The target is an AraC family transcriptional regulator from Betaproteobacteria; the sequence shown may be one domain of it. The binder is a 92-residue minibinder.

Target sequence: MTLYSTFEAFKAAAEEEGFDEVLVREWGPLHETAEHEHPFDVRAQMVSGDFWLTLNGQTQHLKPGDTFRVPRHTRHSEKYGPAGATFWAARAN

Starting binder sequence: MDYEYLLRKFDEILREADRVKREIEGDPRFRKYRSKLEDYVDFLSKYANLFRSDYESSGSASRYYVEEAIIAYNSTKRIIRKVKRAIRILLR

Predicted structure:
Amino acid sequence: MTLYSTFEAFKAAAEEEGFDEVLVREWGPLHETAEHEHPFDVRAQMVSGDFWLTLNGQTQHLKPGDTFRVPRHTRHSEKYGPAGATFWAARAN
Amino acid sequence: MDYEYLLRKFDEILREADRVKREIEGDPRFRKYRSKLEDYVDFLSKYANLFRSDYESSGSASRYYVEEAIIAYNSTKRIIRKVKRAIRILLR
Repeated sequence: MTLYSTFEAFKAAAEEEGFDEVLVREWGPLHETAEHEHPFDVRAQMVSGDFWLTLNGQTQHLKPGDTFRVPRHTRHSEKYGPAGATFWAARAN
Repeated sequence: MDYEYLLRKFDEILREADRVKREIEGDPRFRKYRSKLEDYVDFLSKYANLFRSDYESSGSASRYYVEEAIIAYNSTKRIIRKVKRAIRILLR
């Protein structure tokens, strides 16, 4: 798995792979979500903070440099650490 | 931040999506486009409704709802443009 040191490098690689929307997502301290889903695929790289992603009955603790995916229409929930988190997200719409 | 303006833009794009969806209704050549447009309308509506509910009750809104609604608005607009292009190609 390639890790990127800048958002622009992450974005360029994601666009080459067919992702059409690339975002910086910032989440506040201790933010949580209910279980939900979205109509787009997500591929992301953690940049800072701590993120717990619950998907398919399993929870992953994601730290800076970790990558994750959430396929479209996949139910998942999210919990963020006391410093929040930032990740770069590539969406395939 | 002009929340009333944003809410009007969300309403406008949702009405446009409804018009496009009706235009391709029942045509099997557009089945995937219709399904995708329905998914994005539902997603935008969810966050637009959450945003509107907060705004109507307090005059402000969770930045999470506002941000996601704006992103969803832009994504939905792009999907509509793609479907309109396909209509020009396939329905002439």

The effects described here, structures and outcomes alike, are computed expectations from a structure prediction model, not measurements, and may not reflect real binding.

The site on the target combines strand residues (D20, E21, L23, R25, E26, W27 and R91) with loop residues (G28, H31, H36, E37, H38, P39, F40, H73 and N93). It is mixed in character: acidic at D20 and E21, basic at R25 and R91, rich in histidine around H36 and H38, and hydrophobic at L23, W27, P39 and F40.

Two binder helices cover this surface in the starting model. On helix 2, K36 hydrogen-bonds to the backbone of target N93, D39 meets H73, Y40 reaches P39, F40 and N93, and F43 sits against H38, P39 and F40. On helix 3, R63 hydrogen-bonds to the backbone of E26, Y64 covers W27, E68 forms salt bridges with R25 and R91, and I71 rests on L23. Further along, S75 hydrogen-bonds to E21, while R78 and K82 form salt bridges with E21 and D20. This design is the first template, and each mutant below is compared with the template current at that point.

## Mutant 1: F43Y

The first mutation replaces the phenylalanine at position 43, on binder helix 2, with tyrosine. In the template, F43 lies against target H38, P39 and F40. Under the F43Y variant, interaction with the target is predicted to be essentially unaffected, and the template is retained. Y43 is modelled against the same three residues. The likely reason is that tyrosine keeps the aromatic ring and adds only a hydroxyl group.

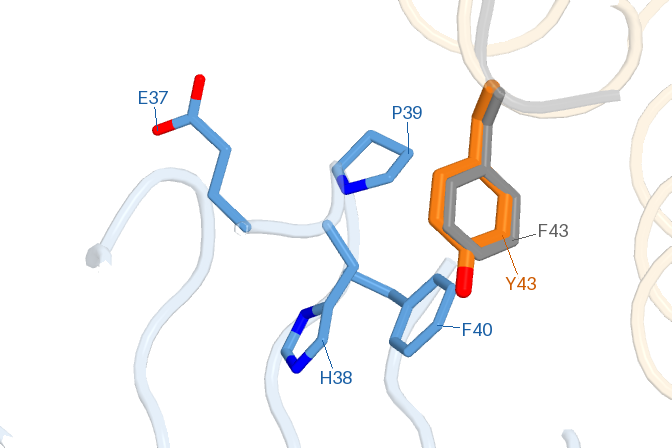
Close-up of F43Y, with the old side chain in gray, the new one in orange and target residues E37, H38, P39 and F40 in blue. Each close-up shows one of several predicted models, with close polar atoms joined by dashes; the text follows the consensus of the predictions, so the two can differ.

## Mutant 2: E68Y

This mutation places tyrosine at position 68 of binder helix 3, where the template's E68 forms salt bridges with target R25 and R91. Taken alone, the E68Y variant is expected to bind the target far less tightly than the template, which stays in place. Y68 turns instead to H36, with a hydrogen bond, and to H38. Nearby, Y64 gains contacts with T33 and H36, while I71 loses L23 and S75 loses its hydrogen bond to E21. A plausible reason is that tyrosine cannot supply the negative charge that pairs with the two arginines.

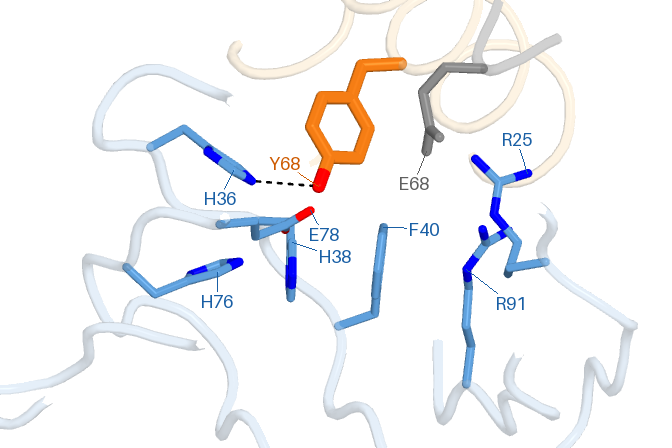
Close-up of E68Y, with target residues R25, H36, H38, F40, H76, E78 and R91.

## Mutant 3: K36Q

Position 36, on binder helix 2, changes from lysine to glutamine. The K36 side chain hydrogen-bonds to the backbone of target N93. Under K36Q, the interface with the target is predicted to become weaker, so the template does not change. Yet Q36 keeps the same hydrogen bond in the model, so the contacts alone do not explain the loss. Glutamine is uncharged, and the missing positive charge may be part of the cause.

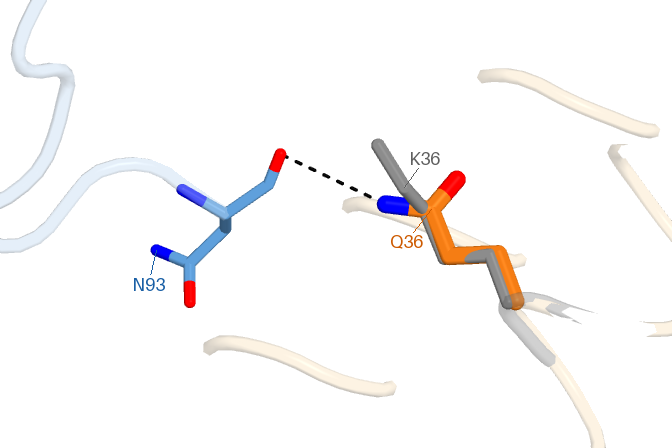
Close-up of K36Q, with target residue N93.

## Mutant 4: K46A

The mutation shortens K46, further along binder helix 2, to alanine. K46 has only a glancing contact with target H36. With K46A in place, the binder is predicted to underperform the template, which is kept. A46 makes no lasting contact with the target. So slight a contact hardly accounts for the result, though alanine also removes a charged, polar group from this position.

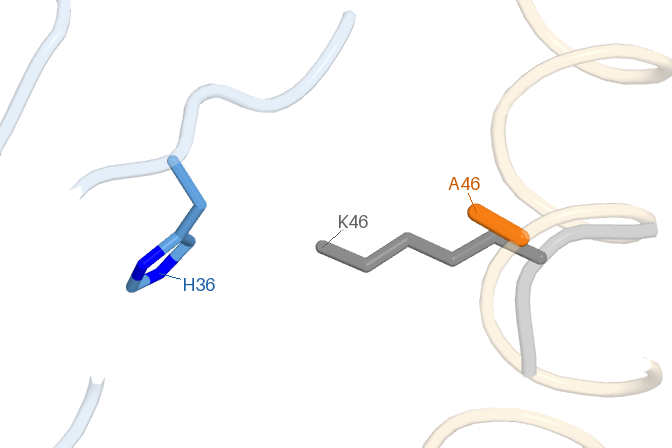
Close-up of K46A, with target residue H36.

## Mutant 5: D39S

Here serine replaces the aspartate at position 39 of binder helix 2. D39 hydrogen-bonds to target H73 and lies against it. Under the D39S variant, interaction with the target is predicted to be about as favourable as before, and the template stands. S39 only grazes P39 and H73 on the target, so the hydrogen bond is lost without a clear cost. Serine is small and polar, which may be enough here.

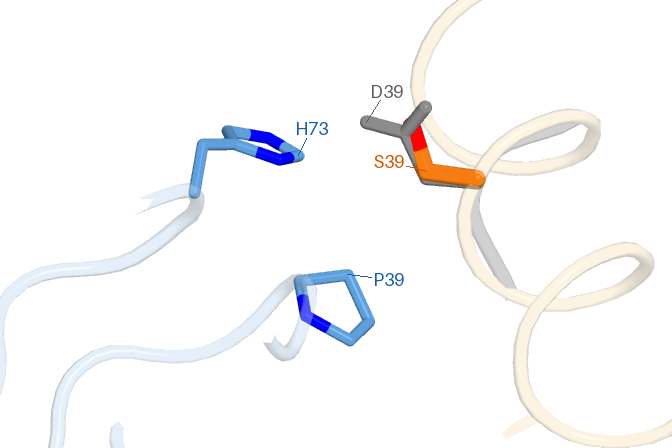
Close-up of D39S, with target residues P39 and H73.

## Mutant 6: S75K

This mutation exchanges a small residue for a long, charged one: S75, on binder helix 3, becomes lysine. S75 hydrogen-bonds to target E21. Taken alone, the S75K variant is expected to bind far less tightly than the template, which remains unchanged. The model does not place the complex reliably, so no contacts can be read for K75. Its positive charge should in principle suit E21, which makes the greater size of lysine the likelier problem.

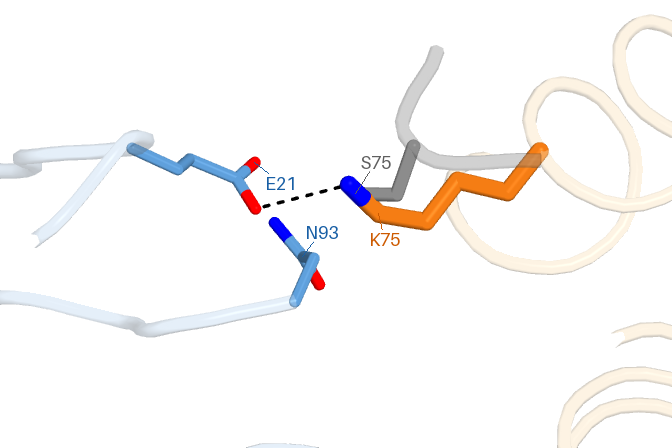
Close-up of S75K, with target residues E21 and N93.

## Mutant 7: E68S

Position 68 of binder helix 3 is mutated again, this time to serine. As before, the template's E68 forms salt bridges with target R25 and R91. Under E68S, the interface is predicted to become much weaker, and the template is not replaced. The predicted placement is too uncertain to assign contacts to S68. Serine, like the tyrosine tried earlier, has no negative charge to offer the arginines, and this probably underlies both losses.

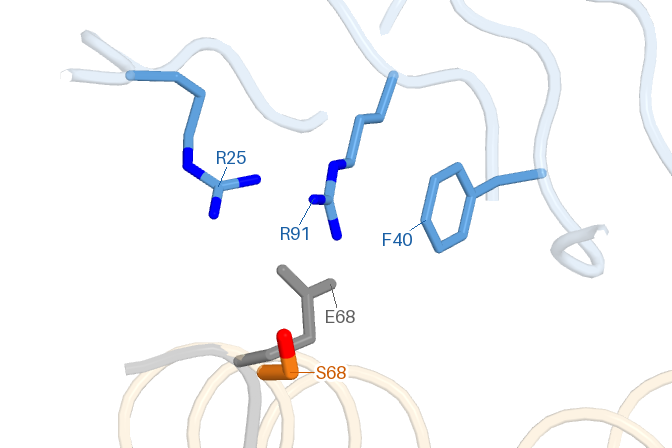
Close-up of E68S, with the variant laid onto the earlier design's pose and target residues R25, F40 and R91.

## Mutant 8: K46M

Methionine now takes the place of K46 on binder helix 2, the lysine that just reaches target H36. With K46M in place, the binder is predicted to underperform the template, which is carried on as it is. M46 has no lasting contact with the target. Methionine is longer than alanine but equally nonpolar, so the loss of polarity may matter more than the loss of length. The contacts are too sparse to settle the point.

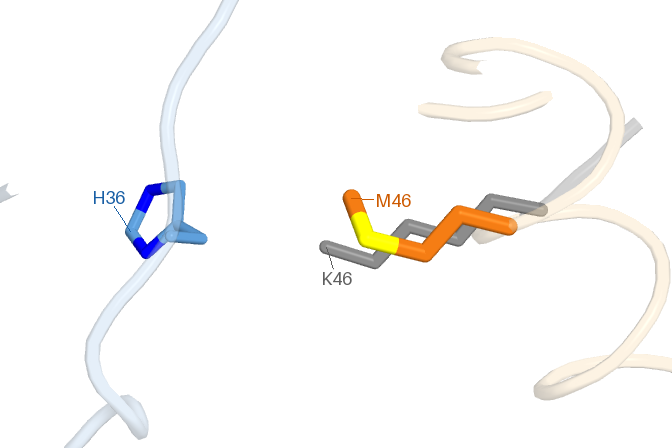
Close-up of K46M, with target residue H36.

## Mutant 9: R78K

This mutation swaps one basic residue for another at position 78 of binder helix 3. R78 forms a salt bridge with target E21. Under the R78K variant, interaction with the target is predicted to be largely unaffected, and the template stays the same. K78 loses the salt bridge and keeps only a marginal contact with neighbouring D20. The retained positive charge, close to two acidic target residues, may explain why the change is tolerated.

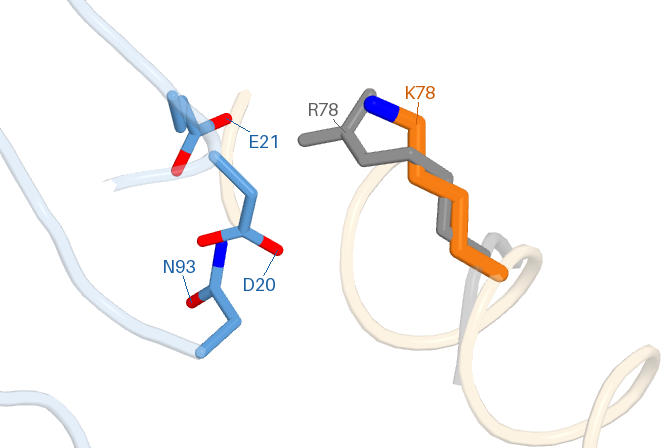
Close-up of R78K, with target residues D20, E21 and N93.

## Mutant 10: D39M

Position 39 of binder helix 2 is revisited, with methionine replacing the aspartate that hydrogen-bonds to target H73. Taken alone, the D39M variant is expected to bind the target far less tightly than the template, which is retained. The complex is not placed with confidence, so the contacts of M39 remain unknown. Serine is accepted at this position and methionine is not, which suggests that a large nonpolar side chain is unsuitable beside H73.

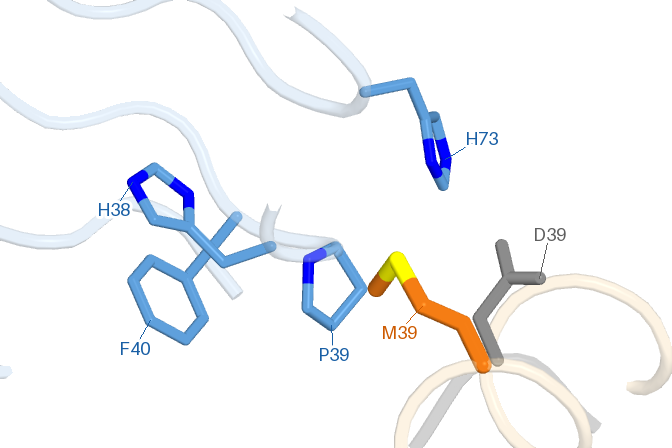
Close-up of D39M, with the variant laid onto the earlier design's pose and target residues H38, P39, F40 and H73.

## Mutant 11: Y40H

The mutation converts Y40, on binder helix 2, to histidine. Y40 lies against target P39, F40 and N93 and hydrogen-bonds to N93. Under Y40H, the interface with the target is predicted to become stronger, and this mutant becomes the new template. H40 keeps P39 and the hydrogen bond to N93 but gives up F40. K36 now also rests against N93, while S75 loses its hydrogen bond to E21. Histidine is a smaller aromatic residue that can still hydrogen-bond, which may suit the polar N93, though the mixed gains and losses do not prove it.

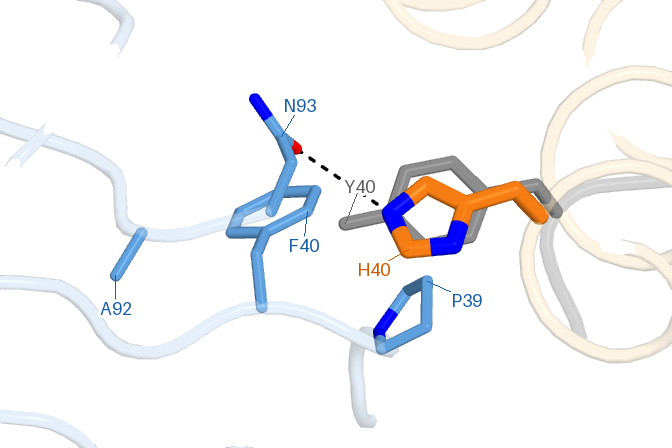
Close-up of Y40H, with target residues P39, F40, A92 and N93.

## Mutant 12: R63E

On the H40 template, this mutation reverses the charge at position 63 of binder helix 3. The R63 side chain hydrogen-bonds to the backbone of target E26. With R63E in place, the binder is predicted to fall far short of the template, which is kept. E63 makes no lasting contact with the target. Besides the lost hydrogen bond, a glutamate here brings negative charge close to the acidic E26, and repulsion is a reasonable inference.

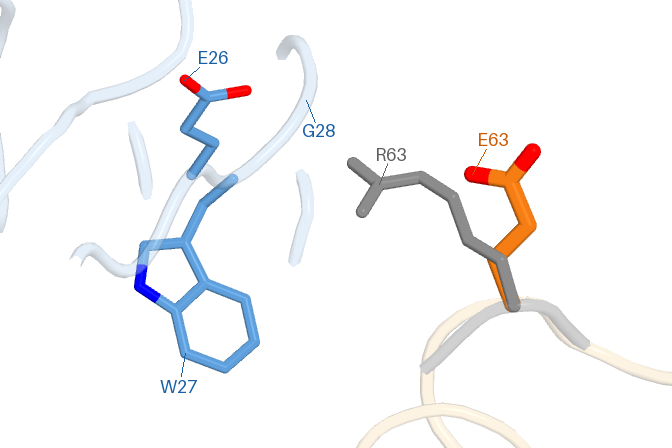
Close-up of R63E, with target residues E26, W27 and G28.

## Mutant 13: F43M

Methionine replaces F43 on binder helix 2, the aromatic residue that covers target H38, P39 and F40. Under the F43M variant, interaction with the target is predicted to be strongly disfavoured, and the template is unchanged. No reliable placement emerges, so the contacts of M43 cannot be described. Methionine is hydrophobic but lacks a ring, which suggests that this patch calls for an aromatic side chain rather than just a greasy one.

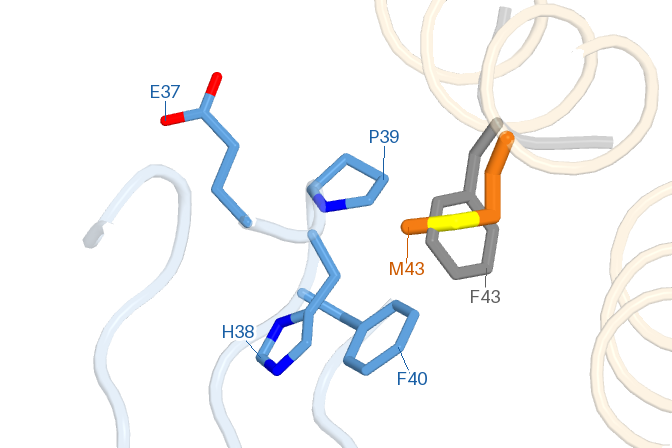
Close-up of F43M, with target residues E37, H38, P39 and F40.

## Mutant 14: F43Y

The F43Y mutation returns, now in the presence of H40. F43 still lies against target H38, P39 and F40. Taken alone, the F43Y variant is expected to bind the target more tightly than the template, and it becomes the new template. Y43 touches the same three residues, so the listed contacts do not explain the gain. The same mutation makes little difference beside Y40, so its benefit may depend on H40.

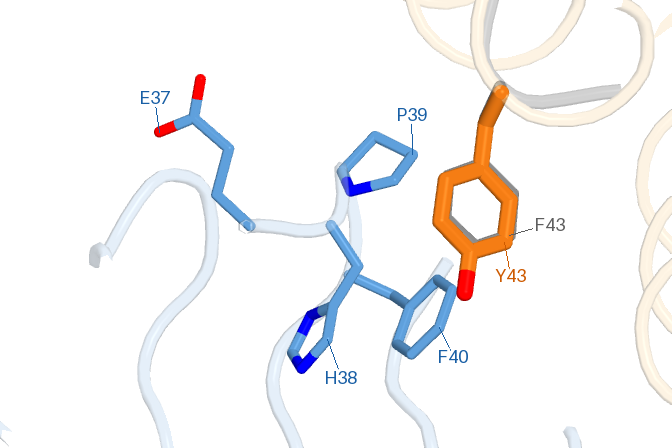
Close-up of F43Y, with target residues E37, H38, P39 and F40.

## Mutant 15: R78L

With H40 and Y43 in the template, R78 on binder helix 3 is mutated to leucine. R78 forms a salt bridge with target E21. Under R78L, the interface is predicted to become weaker, and the template is not updated. L78 has no lasting contact with the target. K82 gains a salt bridge with D20, but this does not appear to compensate. Lysine is tolerated at position 78, so the loss of positive charge is the likely cause.

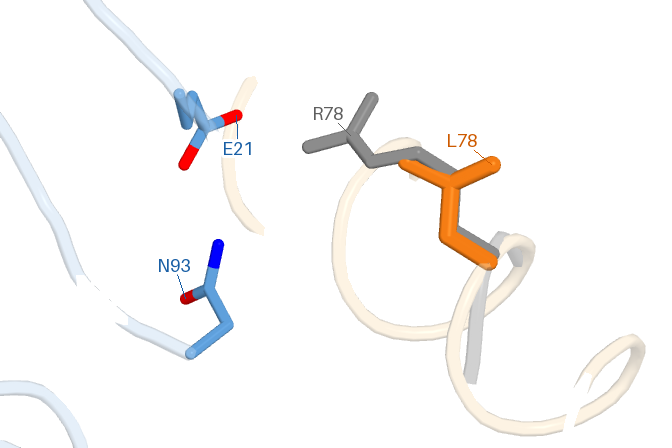
Close-up of R78L, with target residues E21 and N93.

## Mutant 16: K46N

Asparagine replaces K46 on binder helix 2, again the residue at the edge of target H36. With K46N in place, the binder is predicted to match the template closely, and the template is kept. N46 makes no lasting contact with the target. Asparagine is polar, unlike alanine and methionine, which fits the idea that polarity helps here. The template also differs from the one used for those two mutants, so the comparison is not exact.

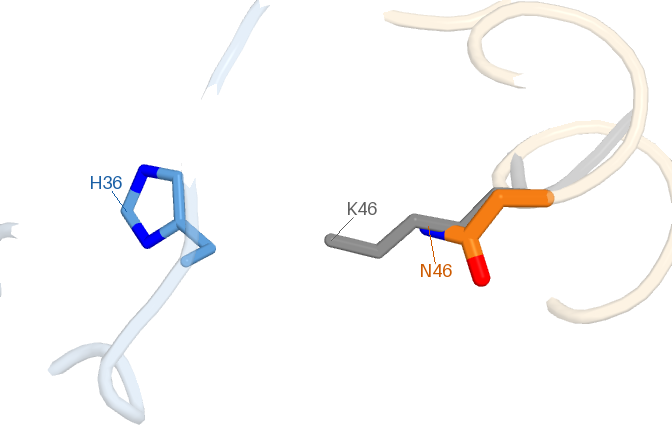
Close-up of K46N, with target residue H36.

## Mutant 17: I71Y

The mutation enlarges I71, on binder helix 3, to tyrosine. In the current template, I71 rests against target L23 and R25. Under the I71Y variant, interaction with the target is predicted to be strongly disfavoured, and the template stands. Y71 still touches L23 and R25, but the surroundings shift: H40 exchanges its hydrogen bond to N93 for one to the backbone of P39, and S75 moves against N93. The bulkier side chain probably disturbs a fit that isoleucine allows.

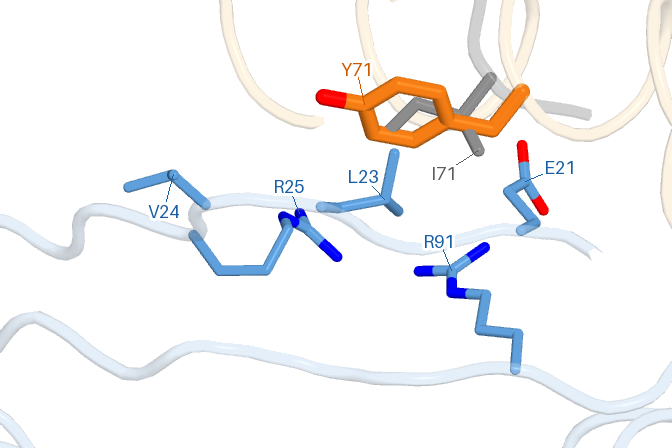
Close-up of I71Y, with target residues E21, L23, V24, R25 and R91.

## The final design

The best design carries two mutations, Y40H and F43Y, and is predicted to bind far better than the starting design, with a confidently modelled interface.

Final binder sequence: MDYEYLLRKFDEILREADRVKREIEGDPRFRKYRSKLEDHVDYLSKYANLFRSDYESSGSASRYYVEEAIIAYNSTKRIIRKVKRAIRILLR

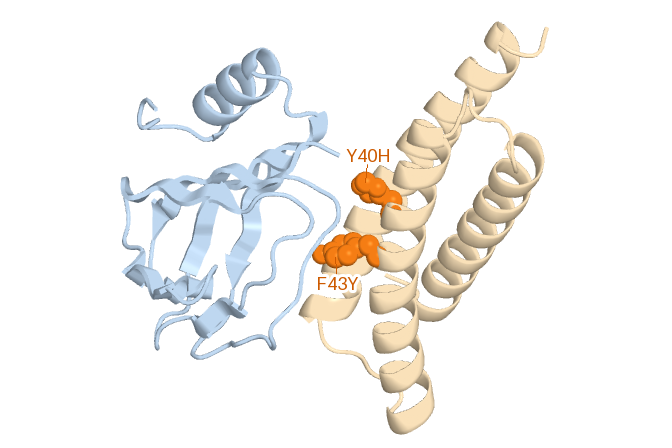
The whole final complex, with the target in pale blue, the binder in pale orange, and the side chains at positions 40 and 43 as orange spheres.

## What this target wants from a binder

The predictions favor a binder whose charges mirror those of the target. Position 68 needs a negative charge facing target R25 and R91, since both uncharged replacements are costly. Position 78 needs a positive charge near D20 and E21; arginine and lysine serve about equally, and leucine does not. Position 63 favors arginine at the backbone of E26, and a glutamate there is best avoided.

The loop around H38, P39 and F40 favors an aromatic residue at position 43. Tyrosine is at least as good as phenylalanine, and better when histidine occupies position 40, while methionine fails. At position 40, histidine is preferred to tyrosine, although the contacts only partly show why.

Size matters elsewhere. Position 71 favors isoleucine against L23 and R25 over the larger tyrosine. Position 75 favors small serine over lysine, but its hydrogen bond to E21 seems dispensable, since the improved designs lack it. Position 39, beside H73, accepts aspartate or serine but not methionine.

Two lessons are less certain. Lysine is preferred to glutamine at position 36, even though both reach N93. Position 46 seems to favor a polar residue over a nonpolar one, despite having almost no contact with the target.